The binder covers a largely beta-strand surface of a DUF3077 domain-containing protein from Pseudomonadaceae, along with nearby loop and helix residues.

Target sequence: MTEWVISYQKDNNTSTLDMNHDGRPSIEQATAFLLGWVRQNLPAGEYGAARDQHGDASSTELLRRYGITLSGIAEK

Starting antibody Fv: VH: QVQLVQSGAEVKKPGSSVKVSCKASGYTFTRSAISWVRQAPGQGLEYLGIILVKKDATNYNEKFKGRVTITADKSTSTAYMELSSLRSEDTAVYYCARNNYGKRRGEKDSYVWGQGTMVTVSS VL: DVVMTQSPLSLPVTLGQPASISCRSSQSVDYSYVASSLYWFQQRPGQSPRRLIYKISNRDSGVPDRFSGSGSGTDFTLKISRVEAEDVGVYYCMQEVLGDLTFGQGTKLEIK

Numbering runs sequentially along each chain. Binder residues carry VH or VL, and all others are the target's. Every structure and outcome here is computed, not measured.

At the start, CDR-H2 lies against V5, A74 and K76, while CDR-H3 reaches S7 and T14. CDR-L1 and CDR-L3 cover I27 and the strand from L70 to G72. Each round mutates the working design, the best so far.

## Round 1

What do VH A57->K, VL V34->S and VL L98->T do to affinity? They are predicted to lower it sharply.

Originally, VH A57 rests on V5, A74 and K76, VL V34 on L70, and VL L98 on I27 and L70 to G72. The variant cannot be placed reliably. Charged and polar replacements probably suit these largely nonpolar contacts poorly.

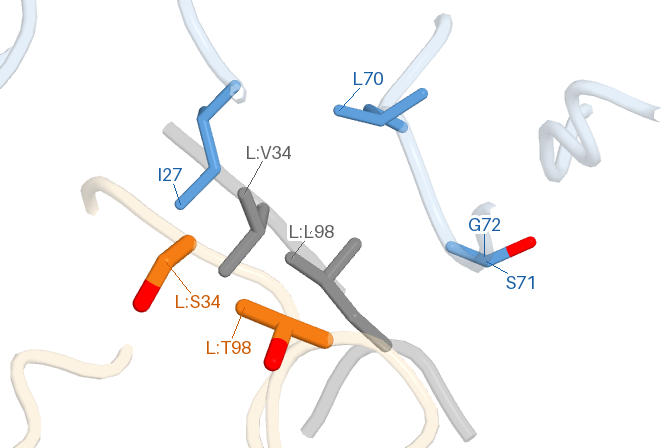
VL L98->T and VL V34->S near I27 and L70, overlaid on the earlier pose, with old side chains gray, new ones orange and target residues blue. The close-ups each come from a single predicted structure, whose polar contacts are dashed; a bond that most other predictions lack is treated as absent in the text.

## Round 2

With VH A57->H, VH T58->N and VL Y31->Q, would the complex be more or less stable? Far less stable, by prediction.

VH T58 makes a backbone hydrogen bond with E75, and VL Y31 has no lasting contact. No dependable structure emerges for the variant, but histidine may crowd the space VH A57 occupies beside V5 and A74.

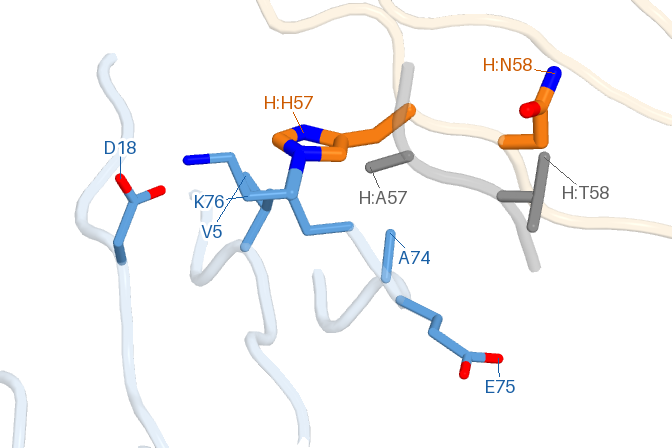
VH A57->H and VH T58->N near V5, A74 and E75.

## Round 3

Are VH R105->P, VL Y31->A and VL A35->Y favourable for binding? Yes, the prediction is favourable, and all three carry forward.

VL Y35 keeps alanine's backbone bond to L70 and its packing on Q9 and S71, and also reaches T69. The other two positions make no stable contact before or after, while VH K103 gains a backbone hydrogen bond to N13. Either new contact could help.

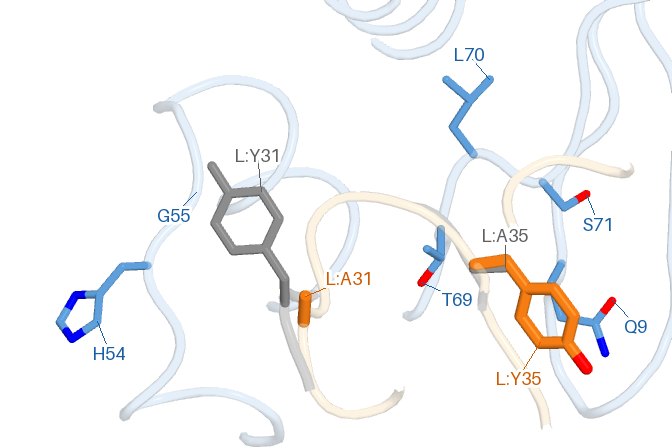
VL A35->Y and VL Y31->A with Q9, T69, L70 and S71.

## Round 4

Do VH T58->Y and VL G99->L bring a gain in affinity? Yes, predicted affinity improves, and both join the working design.

VH Y58 keeps the backbone bond to E75 and now packs against that residue too. VL L99 trades glycine's backbone bond with S71 for packing on G72. The added surface may outweigh that loss and the loss of VH A57's contact with K76.

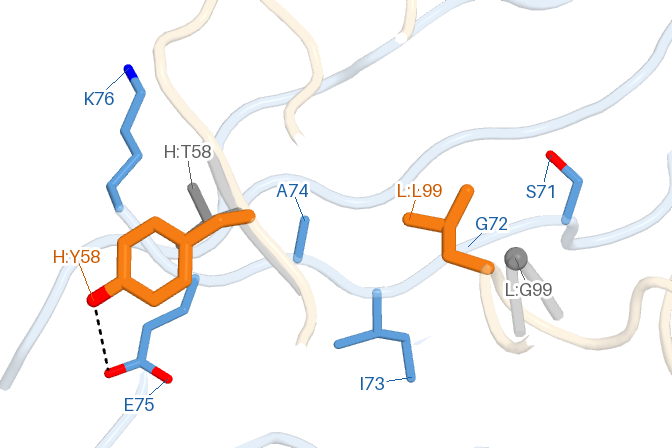
VH T58->Y and VL G99->L along S71 to K76.

## Round 5

If the binder carried VL A31->Y, VL S32->L and VL Y33->G, would it bind more strongly? No, modelled binding stays about the same, so none is kept.

VL Y33's packing on I27 and G55 gives way to glancing contacts from all three positions. VH K55 gains packing on T16 and VH G102 a backbone bond with T14, perhaps compensating.

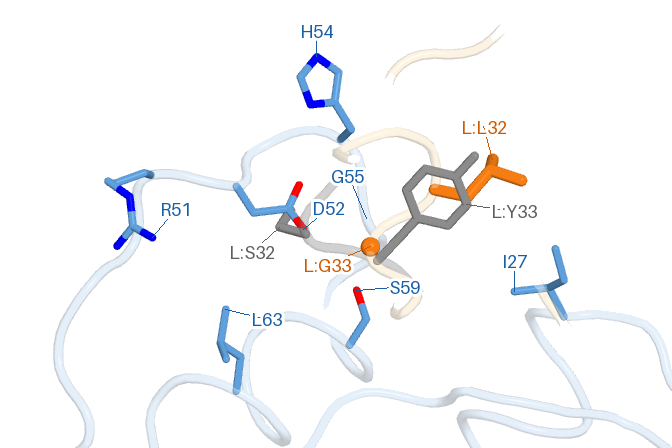
VL Y33->G and VL S32->L near I27, H54 and G55.

## Round 6

Does the variant with VH G102->F, VL Y33->G and VL Y35->A outperform the working design? Yes, it is predicted to bind better and takes its place.

VH F102 lies against T14 and T16, where glycine only grazed T14, and VH Y101 gains packing on S7. Threonine methyl groups offer a ring some nonpolar surface. This may repay the packing that the VL tyrosines give up on I27, G55, Q9 and T69, though no mutation is tested alone.

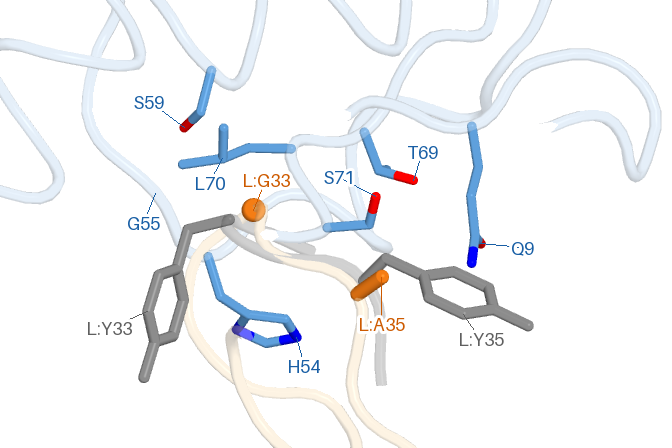
VL Y35->A and VL Y33->G near G55, T69, L70 and S71.

## Round 7

What do VH K55->P, VL S32->E and VL L99->G do to affinity? They lower it in the prediction.

VH P55 still touches V5 but loses lysine's salt bridge to D18. VL G99 gives up the packing on G72 and only brushes S71. VL E32 replaces faint contacts with packing on L63 and a salt bridge to R64, apparently too little to compensate.

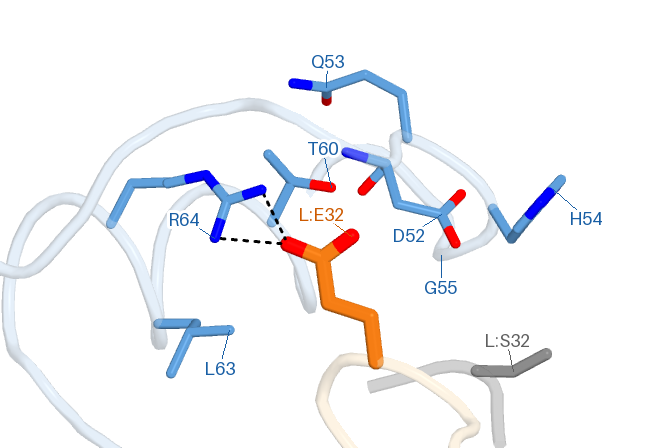
VL S32->E near L63 and R64.

## Round 8

Would VH K103->Y, VL A35->T and VL L98->S make the complex more or less stable? Less stable, as modelled.

VL S98 hydrogen-bonds to the I73 backbone but surrenders leucine's broad packing, the likeliest cost. The D18 salt bridge and VL K55's hydrogen bond to N12 also disappear. VL T35 adds hydrogen bonds to T69 and L70, while VH position 103 skims N12 and N13 either way.

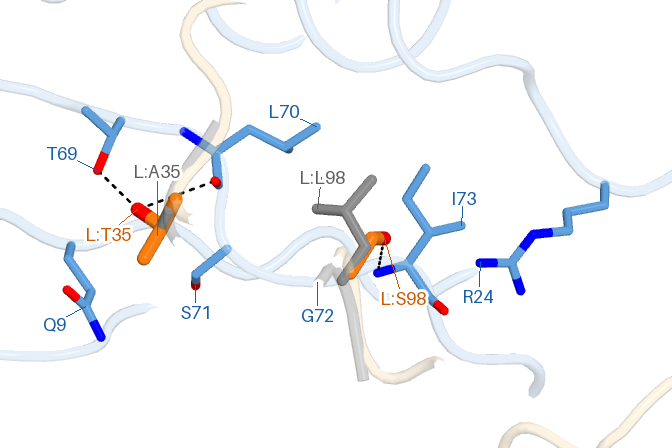
VL L98->S and VL A35->T along T69 to I73.

## Round 9

Are VH A57->K and VL G33->L favourable or unfavourable for binding? They are computed to be strongly unfavourable.

VH A57 sits against V5 and A74, whereas VL G33 only brushes the target. Without a trustworthy pose the cause is uncertain, but lysine may be too long for alanine's place, and it could bring positive charge near K76.

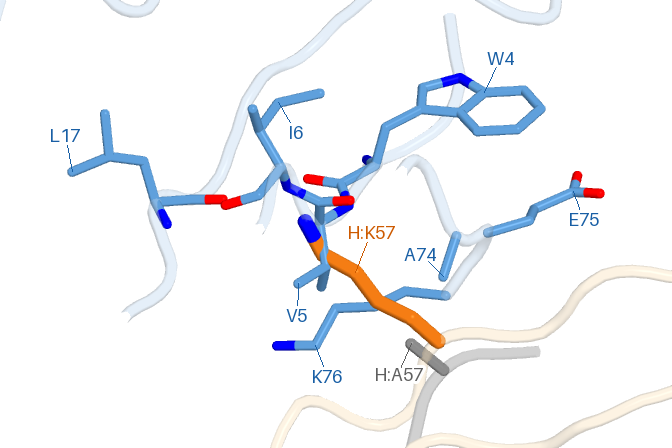
VH A57->K near V5, A74 and K76, overlaid on the earlier pose.

## Round 10

Do VH Y58->L, VL G33->R and VL L98->Y increase affinity? No, they reduce predicted affinity.

VL Y98 holds I27 and L70 but loses S71 and G72, suggesting that a flat ring fits less well than branched leucine. VH L58 retains only the backbone bond to E75, VL R33 merely grazes I27, and VL K55 loses its bond to N12.

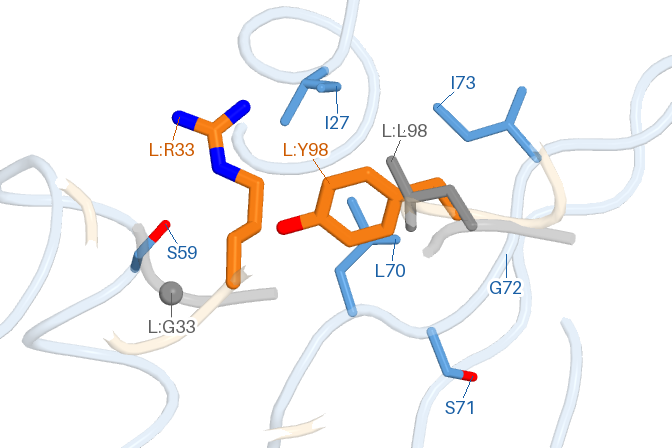
VL L98->Y and VL G33->R near I27, L70 and G72.

## Round 11

Would VH K55->P, VH Y58->T and VL S32->E strengthen binding? No, it is expected to stay about the same, and the working design stands.

The D18 salt bridge, the E75 packing and VL K55's bond to N12 are lost, while VL E32 meets L63 and VH A57 regains K76. Round 7 shares two of these mutations, which points to VL L99->G as the likely cost there.

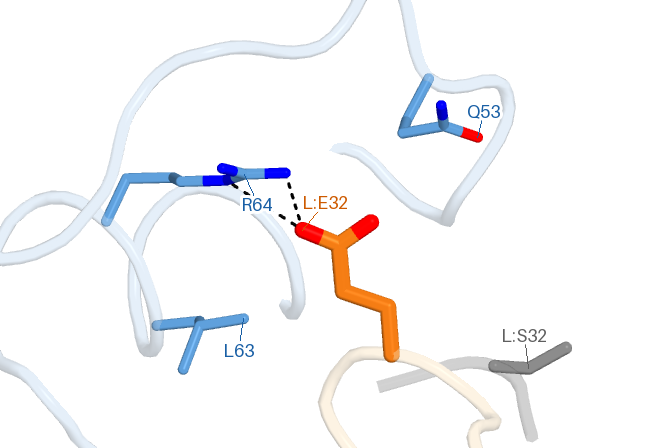
VL S32->E near Q53, L63 and R64, with the old binder overlaid on the new pose.

## Round 12

Does the variant with VH K55->Q, VH A57->W and VH F102->S outperform the working design? No, its predicted binding is far weaker.

The original residues engage V5, D18, A74, T14 and T16, and their replacements cannot be located with confidence. Tryptophan's bulk is a plausible cause, since every variant enlarging VH A57 has fared similarly, though always alongside other mutations.

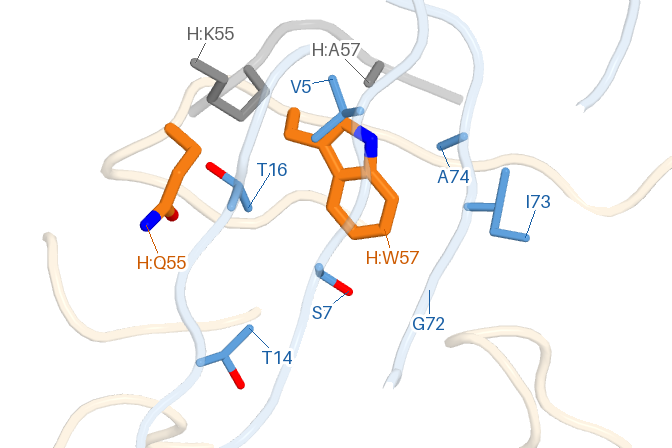
VH A57->W and VH K55->Q near V5, T16 and A74.

## Round 13

What do VH K55->P, VH Y58->T and VH Y101->F do to affinity? Nothing meaningful in the prediction, and they are not kept.

VH F101 loses the hydrogen bond to S7 but still packs on S7 and T14, so the ring may matter more than the hydroxyl. The D18 salt bridge and E75 packing again seem dispensable, with VH A57 regaining K76.

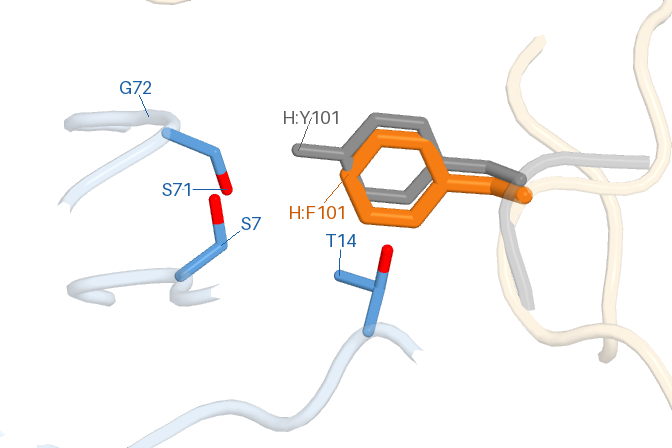
VH Y101->F beside S7 and T14.

## Round 14

With VH Y58->H, VH N59->W and VH F102->T, would the complex be more or less stable? About equally stable as modelled, so the working design stays.

VH H58 adds a hydrogen bond to the E75 backbone, while VH W59 loses asparagine's bond to R24. VH T102 swaps ring packing for a bond to the T14 backbone, and its neighbours gain backbone bonds to T14 and N13. VL L98 loses G72. These exchanges seem to cancel.

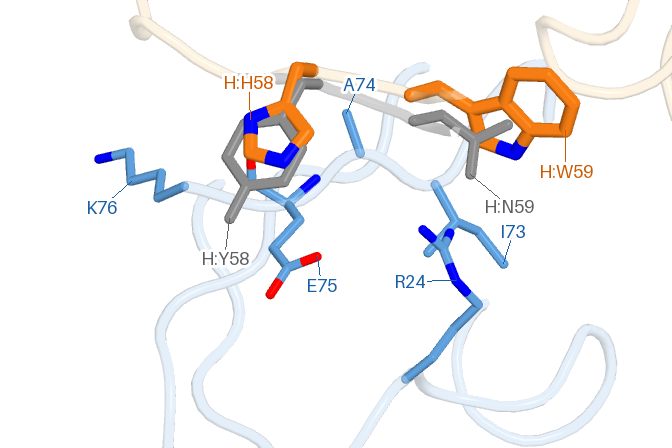
VH Y58->H and VH N59->W near R24, I73 and E75.

## Round 15

Are VH D56->S, VL G33->R and VL A35->V favourable or unfavourable for binding? Neither; they look neutral in the prediction and are left out.

VL R33 replaces faint contacts with packing on I27 and a salt bridge to E28. VL V35 adds Q9 and T69, and VH position 56 stays marginal. The contacts do not explain the absence of a gain.

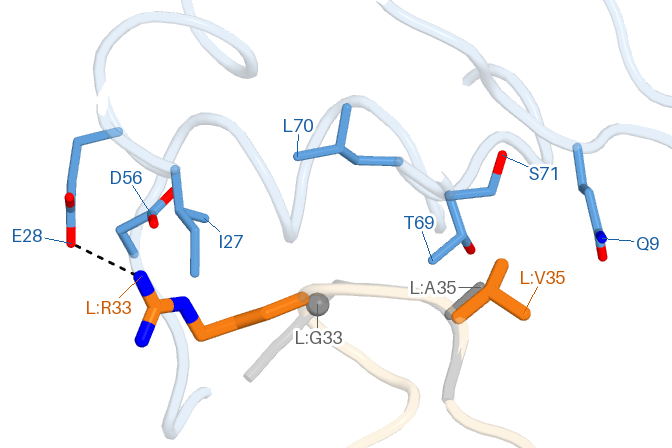
VL A35->V and VL G33->R near Q9, I27, E28 and T69.

## What the target wants

The best design comes from round 6 and is predicted to bind far better than the start. It carries VH T58->Y, VH G102->F, VH R105->P, VL Y31->A, VL Y33->G and VL G99->L.

Final sequence: VH: QVQLVQSGAEVKKPGSSVKVSCKASGYTFTRSAISWVRQAPGQGLEYLGIILVKKDAYNYNEKFKGRVTITADKSTSTAYMELSSLRSEDTAVYYCARNNYFKRPGEKDSYVWGQGTMVTVSS VL: DVVMTQSPLSLPVTLGQPASISCRSSQSVDASGVASSLYWFQQRPGQSPRRLIYKISNRDSGVPDRFSGSGSGTDFTLKISRVEAEDVGVYYCMQEVLLDLTFGQGTKLEIK

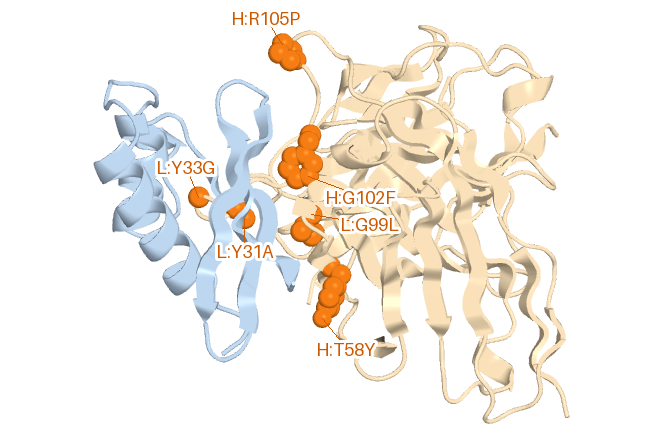
The final complex, with the target pale blue, the binder pale orange and side chains that differ from the start as orange spheres.

The predictions favour close nonpolar packing along the target's strands, although grouped mutations make each assignment an inference. The clearest preferences are a small alanine at VH 57 against V5 and A74, leucine at VL 98 across I27 and L70 to G72, and leucine at VL 99 on G72. VL V34 on L70 and an aromatic ring at VH 101 over S7 and T14 extend this packing. At VH 102, phenylalanine packs well, and hydrogen-bonding threonine also appears acceptable.

Backbone bonds from VH 58 to E75 and from VL 35 to L70 persist with varied side chains, while extra salt bridges bring no reliable predicted gain. The changes to avoid are bulk or charge at VH 57, small polar residues or tyrosine at VL 98, and glycine at VL 99.